Nanobody mutations against a condensin subunit 1 domain

The surface covered by the nanobody was a mostly helical patch, where a tyrosine and several aliphatic side chains lay among glutamines and charged residues. It belonged to the condensin complex subunit 1 C-terminal domain-containing protein of Aphanomyces astaci, and the sequence used may be a single domain of that protein.

Target: MYLDRGRERAMTHGVVKRLCKVLMDKDASVCIASSGALMVLTIHDDAKREFQEGAIPGLLQLLYRQTFGIQLNVLKLIACIASYPPARHQLRTPQMEKIMLALTDDDSELLARSAKVALHAVLWMP

Starting nanobody: EVQLVESGGGLVQAGGSLRLSCVASGITLGSFPNAWYRQPPGNERDWVATIDGGVTFYADSVKGRFTVSRDNAKNTLYLQMNSLEPEDTATYYCWDGRNKIWGQGTLVTVSS

Predicted starting complex, target first:
């Protein structure tokens, strides 16, 4: 049991760090794949903590790129990591809140719903 | 009607400078993000720069060379482009985040 958790943390640490490096790639397909993997990995609290140590500011820039697959995965990633209070605090900036609010009225219902979920998660008051 | 109109594009030699303007009508810029994008020939539209609440953000490829700014009195967004390179050749588009509208674009060609 403890051995499995130790392996999980070590594997998650190396993978999360590697994915964060490629998350900001110029190639949209790389960004889509890496953000998709990160939103799954950050279900684990260790991964949330590792991600928030430096990668949160880049999420705003990814939303600004206005690529559908990137925005969708980033919004889902934001919703996931916002459950971790230090990440939620870093996400609470006027710029992030404004772009997410703008996306709640997006023509794509999928983006609009994902933005509403992300915004709710970021503004949640326990 | 709400519209964004870009101007200031043209042909310039590598190392040169250009200033792009985007005049908004029917809306007041500045309550939501305003941004510049560019579409190189035969390629996808890329993000260039955003201004929101006086804070500016830049793509790595233009950081240090380009400056986005806004003049509230003229309801105009600007992009100052210095040290231009052939890779900066593209149609440049203005974008408004509140109304989610694009301008028509202005072509910038940088020759070597």
């Amino acid at each position: 049991m403890y051995l499995d958790r130790g392996r999980e943390r070590a594997m998650t640490h190396g993978v999360v760090k590697r994915l964060c490096k490629v998350l900001m790639d110029k190639d949209a397909s790389v960004c889509i794949a890496s953000s998709g993997a990160l939103m799954v990995l950050t279900i684990h609290d260790d991964a949330k903590r590792e991600f928030q140590e430096g990668a949160i500011p880049g999420l705003l820039q990814l939303l600004y790129r206005q690529t559908f697959g990137i925005q969708l995965n980033v919004l889902k990633l934001i919703a996931c990591i916002a459950s971790y209070p230090p990440a939620r605090h870093q996400l609470r900036t006027p710029q992030m809140e404004k772009i997410m609010l703008a996306l709640t009225d997006d023509d794509s219902e999928l983006l609009a719903r994902s933005a509403k979920v992300a915004l709710h998660a970021v503004l949640w008051m326990p | 009607e709400v519209q964004l109109v870009e101007s200031g594009g043209g042909l310039v030699q590598a190392g040169g400078s250009l200033r792009l303007s985007c005049v908004a009508s029917g809306i007041t810029l500045g309550s939501f993000p305003n941004a510049w994008y560019r579409q190189p020939p035969g390629n996808e539209r890329d993000w260039v720069a955003t201004i929101d609440g006086g804070v500016t953000f830049y793509a790595d490829s233009v950081k240090g060379r380009f400056t986005v700014s806004r003049d509230n009195a003229k309801n105009t967004l600007y992009l100052q482009m210095n040290s231009l390179e052939p890779e900066d050749t593209a149609t440049y588009y203005c974008w408004d985040g509140r109304n989610k509208i694009w301008g028509q674009g202005t072509l910038v060609t940088v020759s070597s």

All structures and outcomes here came from computed predictions, and no affinity was measured. Residues are numbered sequentially along each chain, without an antibody numbering scheme.

In the starting model, the nanobody's framework covered one end of the site. Its Tyr37 hydrogen-bonded to the target's Gln66 and the backbone of Tyr64, and its Trp47 lay against Gln61, Tyr64 and Arg65. CDR2 met the target's Leu60, Tyr64, Gln95 and Lys98, while CDR3 reached Gln66, Ala102 and Asp105. Each step mutated the incumbent, the best design so far, and was compared with it.

Step 1 put isoleucine in place of Val55, a CDR2 residue that grazed the target's Gln95. Predicted binding was weaker, and the starting design remained the incumbent. The variant had no reliable docked arrangement, and valine's marginal contact did not explain why an extra methyl group should matter.

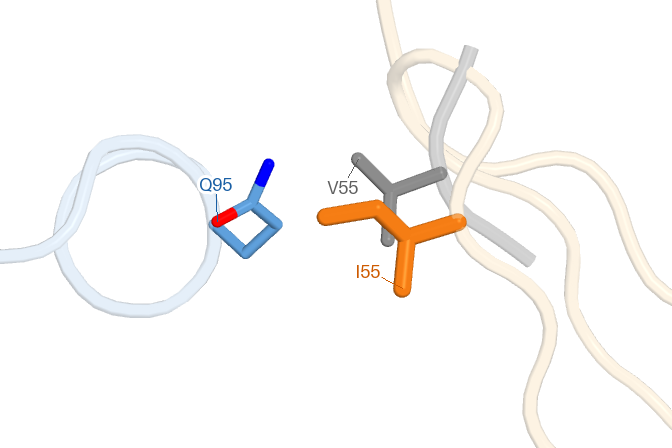
Isoleucine (orange) in place of the nanobody's Val55 (gray), with the target's Gln95 (blue). The close-ups each come from a single predicted structure, whose polar contacts are dashed; only those that persist from model to model count as bonds in the text.

Step 2 tried lysine in place of Thr50, which rested against the target's Tyr64 from CDR2. The mutation was expected to reduce affinity sharply. The complex could not be modelled with confidence, perhaps because a long side chain did not fit where the compact threonine met the ring.

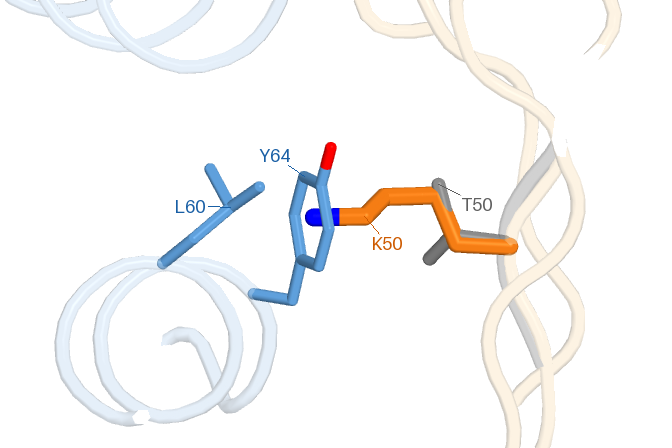
Lysine in place of Thr50, overlaid on the earlier pose, with the target's Leu60 and Tyr64.

In step 3, arginine stood in place of CDR2's Phe57, whose ring lay against the target's Leu60, Tyr64 and Gln95. This variant greatly underperformed in silico. Its placement became uncertain, probably because a flexible, charged group was a poor cover for the nonpolar leucine and tyrosine surfaces.

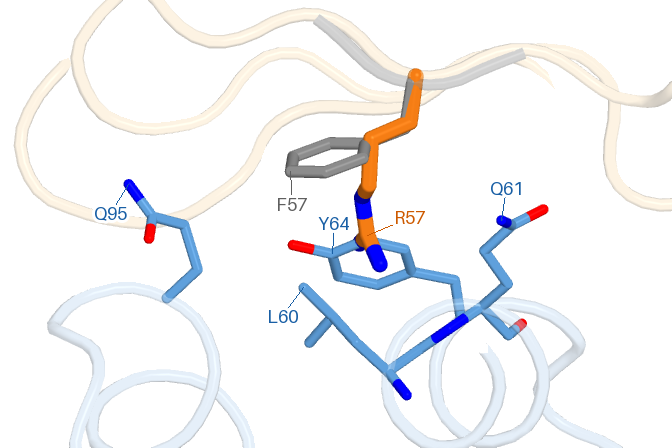
Arginine in place of Phe57, overlaid on the earlier pose, with the target's Leu60, Gln61, Tyr64 and Gln95.

Step 4 returned to the edge of the target's Gln95, with glycine in place of the nanobody's Val55. It was predicted to bind much worse and gave no dependable complex. With both a larger and a smaller residue disfavored, valine may have suited the shape of CDR2 itself.

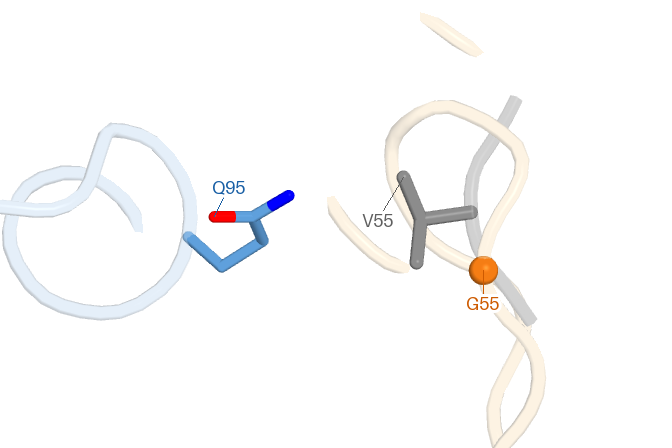
Glycine in place of Val55, with the target's Gln95.

Step 5 introduced lysine in place of Pro33, a CDR1 residue with no lasting target contact. Predicted binding was far weaker, and the docking was unresolved. Proline restricts the backbone, so the mutation may have loosened the loop, or pushed a charge toward the target's nearby Tyr64 and Ile99.

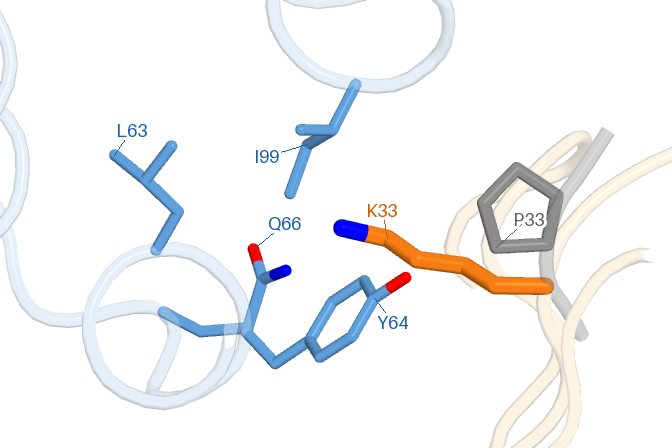
Lysine in place of Pro33, with the target's Leu63, Tyr64, Gln66 and Ile99.

Step 6 set isoleucine in place of Ser31, where CDR1 brushed the target's Lys98. Expected affinity was essentially unchanged, and the mutation was not kept. Isoleucine made the same glancing contact, suggesting that its added nonpolar surface found little to bury.

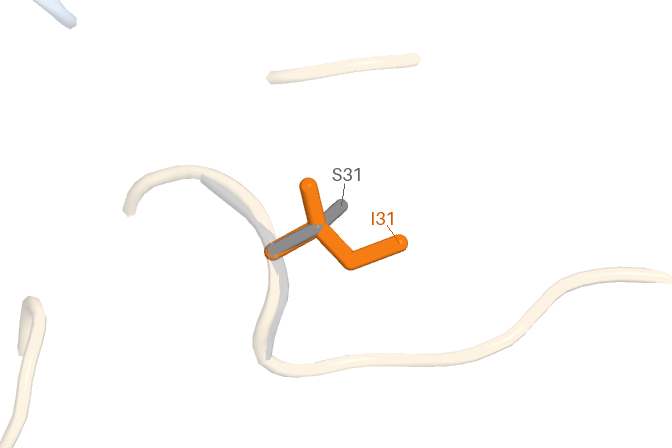
Isoleucine in place of Ser31, with no target residue near enough to draw.

Step 7 used asparagine in place of Asp52, a CDR2 residue that leaned on the target's Gln95 and formed a salt bridge with its Lys98. The variant was predicted to bind far worse, with no trustworthy pose. Asparagine is similar in size but neutral, so lost charge or altered hydrogen bonding within the loop was a plausible cause.

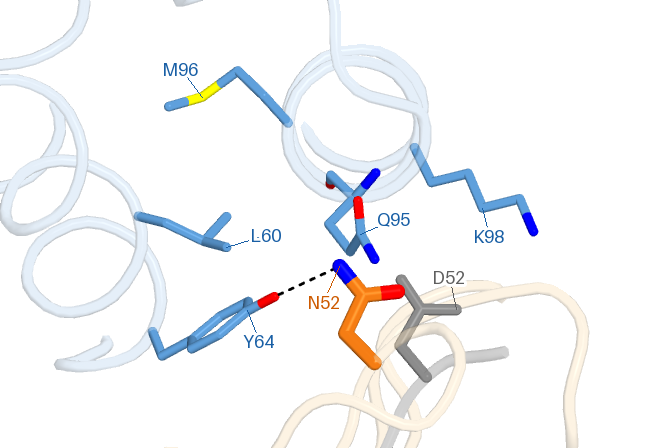
Asparagine in place of Asp52, with target residues including Tyr64, Gln95 and Lys98.

Step 8 put asparagine in place of Gly53, which had no consistent contact with the target from CDR2. A large loss of affinity was predicted, and the model gave no clear binding mode. The turn may have needed a backbone conformation that glycine adopts most easily.

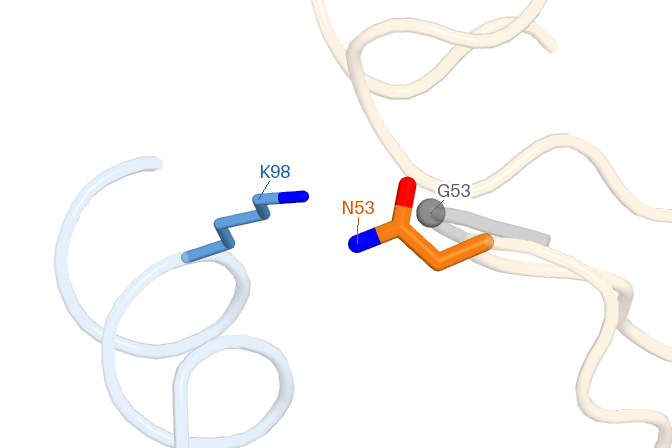
Asparagine in place of Gly53, with the target's Lys98.

At the same noncontacting position, step 9 tried tryptophan in place of Gly53. It underperformed heavily in silico, and its docking was uncertain. Similar outcomes for two such different side chains pointed to a backbone preference or a lack of room.

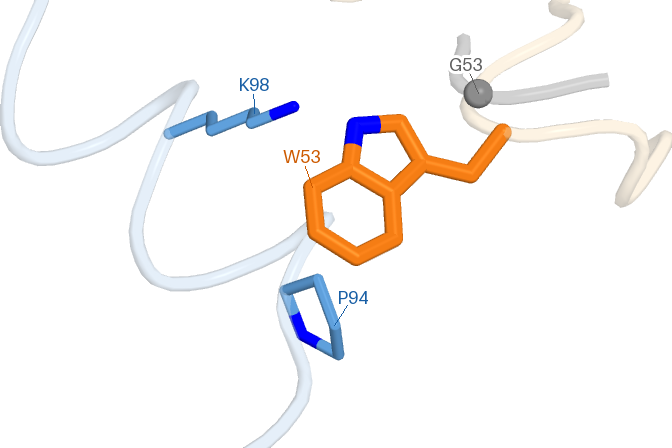
Tryptophan in place of Gly53, with the target's Pro94 and Lys98.

Step 10 moved to CDR3, with lysine in place of the nanobody's Arg98, which did not steadily touch the target. Predicted binding stayed about level, and the incumbent stood. Lysine also stayed clear of the target, as might be expected for a charge-preserving swap outside the interface.

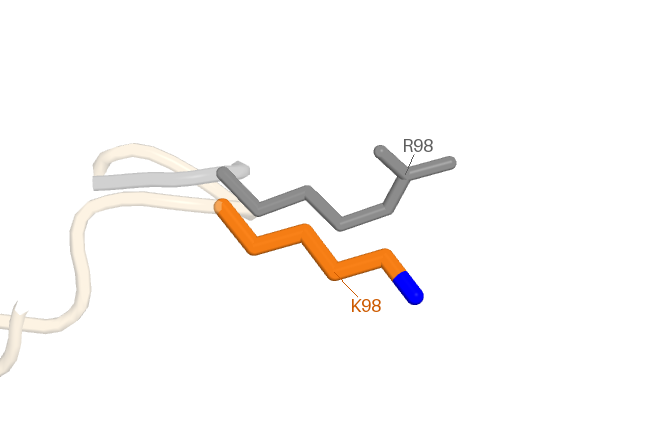
Lysine in place of the nanobody's Arg98, with no target residue in drawing range.

Step 11 placed tyrosine in place of Thr50, against the target's Tyr64. Predicted binding weakened greatly, leaving no credible complex. Aromatic rings can stack, but here there was probably too little space for another.

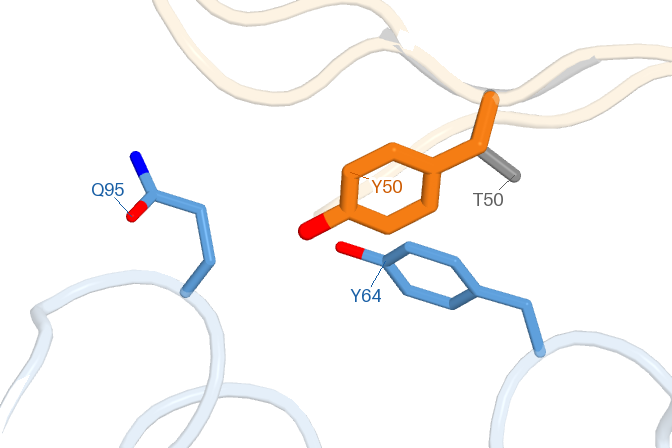
Tyrosine in place of Thr50, overlaid on the earlier pose, with the target's Tyr64 and Gln95.

Step 12 introduced tryptophan in place of Phe32, a CDR1 residue that only just reached the target's Ala102. The mutation was expected to enhance affinity, and this variant became the incumbent. Tryptophan lay against both Leu101 and Ala102, so its larger ring system probably buried nonpolar helix surface that phenylalanine had left open.

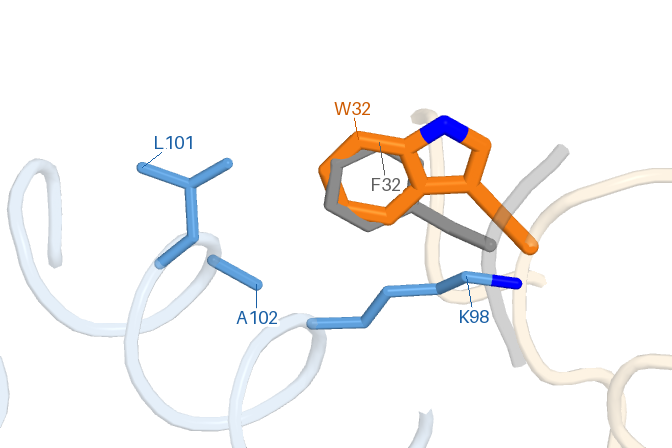
Tryptophan in place of Phe32, with the target's Lys98, Leu101 and Ala102.

With Trp32 carried forward, step 13 retested isoleucine in place of Val55, at the fringe of the target's Gln95. It underperformed the incumbent in silico. This time the complex could be modelled, but isoleucine only skimmed Gln95, as valine had, so the contacts left the loss unexplained.

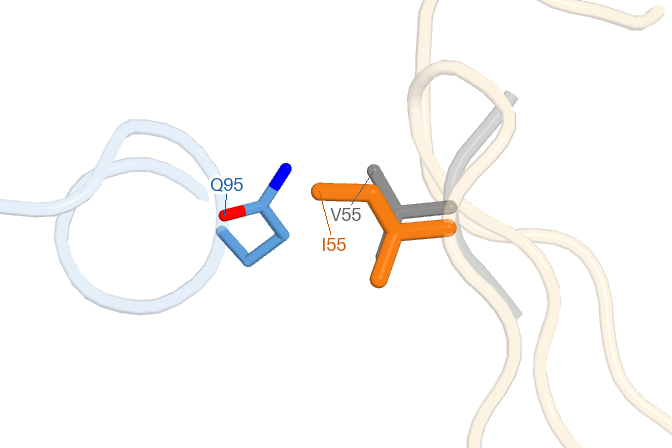
Isoleucine in place of Val55 in the Trp32 design, with the target's Gln95.

Step 14 put phenylalanine in place of Gly97, a CDR3 residue in faint contact with the target's Ala102. Predicted binding was much stronger, and the design with Trp32 and Phe97 became the incumbent. The new ring settled against the target's Tyr64 and Ile99, probably filling a hydrophobic gap between their helices. The nanobody's Trp32 and Pro33 now also pressed on the target's Lys98, while Asp52 lost its salt bridge to that lysine. That ion pair therefore seemed dispensable in this design.

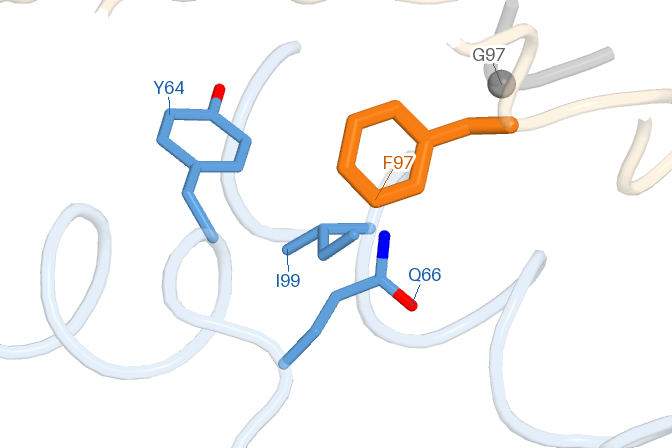
Phenylalanine in place of Gly97, with the target's Tyr64, Gln66 and Ile99.

On this incumbent, step 15 repeated tyrosine in place of Thr50, which still touched the target's Tyr64. The variant was predicted to bind much worse and could not be docked reliably. The added aromatic residues had apparently not relieved the crowding here.

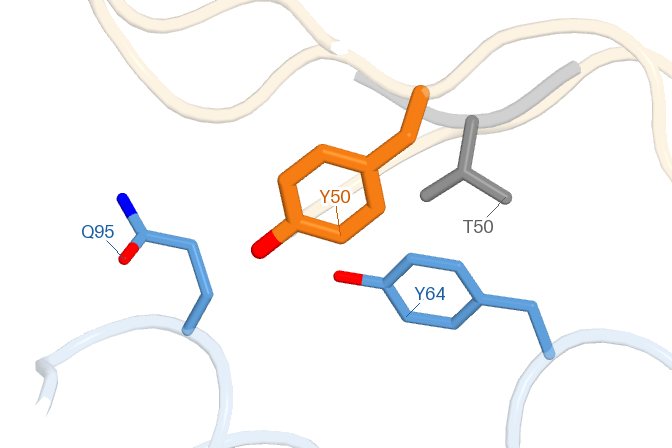
Tyrosine in place of Thr50 in the Trp32 and Phe97 design, with the target's Tyr64 and Gln95.

Step 16 tried phenylalanine in place of Lys100. This CDR3 lysine hydrogen-bonded to the backbone of the target's Ala102 and lay along Asp105, forming a salt bridge with it. Affinity was expected to fall steeply, and the pose became doubtful. A phenyl ring offers neither a positive charge nor a hydrogen-bond donor, which probably left this polar helix end without a partner.

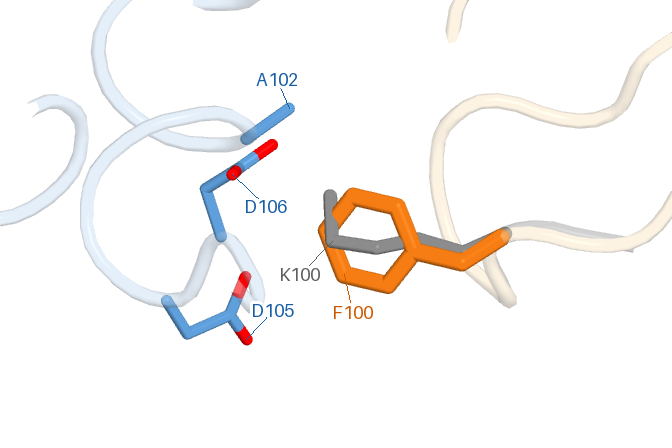
Phenylalanine in place of Lys100, overlaid on the earlier pose, with the target's Ala102, Asp105 and Asp106.

Step 17 set asparagine in place of Tyr58, a CDR2 residue that lightly touched the target's Gln61. The variant performed about as well as the incumbent in silico and was not kept. Asparagine's contact was equally slight, suggesting that the ring had contributed little.

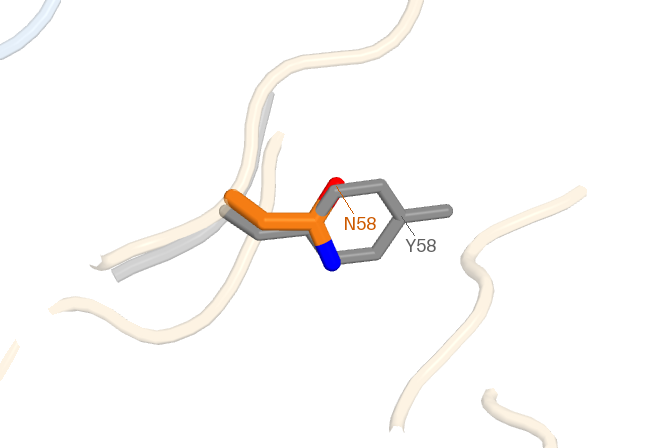
Asparagine in place of Tyr58, with no target residue close enough to show.

Step 18 put arginine in place of Thr50, beside the target's Tyr64. Predicted binding was far weaker, with no well-defined complex. Lysine, tyrosine and arginine differ in chemistry but all exceed threonine in size, making crowding the simplest shared explanation.

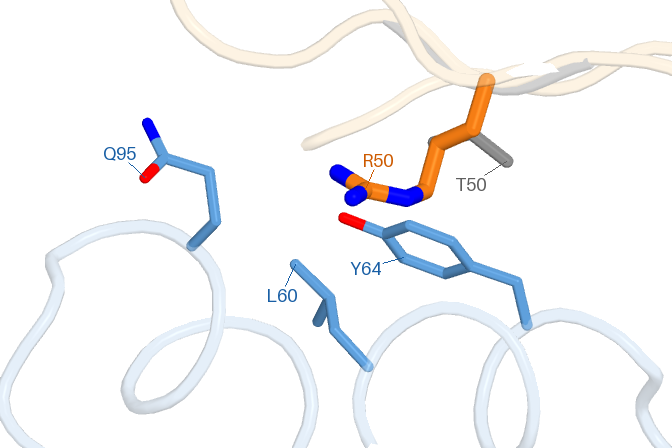
Arginine in place of Thr50, overlaid on the earlier pose, with the target's Leu60, Tyr64 and Gln95.

The best design overall came from step 14, with tryptophan in place of Phe32 and phenylalanine in place of Gly97. It was predicted to bind far better than the start, through a confidently modelled interface.

Final nanobody: EVQLVESGGGLVQAGGSLRLSCVASGITLGSWPNAWYRQPPGNERDWVATIDGGVTFYADSVKGRFTVSRDNAKNTLYLQMNSLEPEDTATYYCWDFRNKIWGQGTLVTVSS

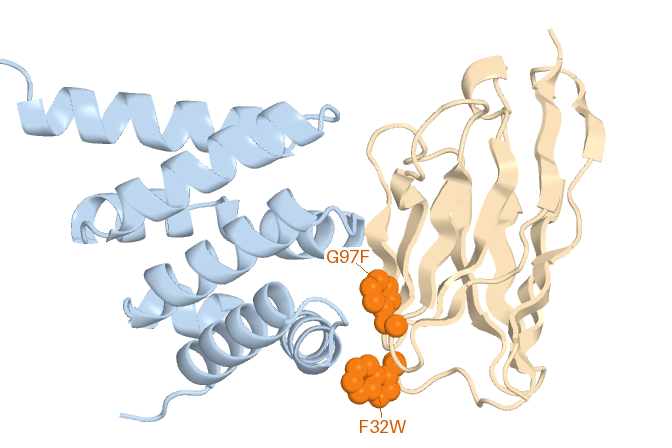
The final complex, with the target pale blue, the nanobody pale orange and the mutated side chains as orange spheres.

For this target, the predictions favored aromatic side chains over its nonpolar surfaces: the nanobody's Phe97 against Tyr64 and Ile99, Trp32 against Lys98, Leu101 and Ala102, and Phe57 against Leu60, Tyr64 and Gln95. The polar helix end at the target's Ala102 and Asp105 suited a positively charged donor, Lys100. The nanobody's Tyr37, Trp47 and Trp95 covered the target's Gln61 to Gln66 stretch, although they were never varied.

The predictions also favored keeping the nanobody's compact Thr50, along with Pro33, Asp52, Gly53 and Val55, some of which may have mattered mainly for loop shape. Nanobody positions 31, 58 and 98 were indifferent to the substitutions tried. The changes to avoid were bulk at position 50, a side chain at 53, positive charge at 33 or 57, and a nonpolar ring at 100.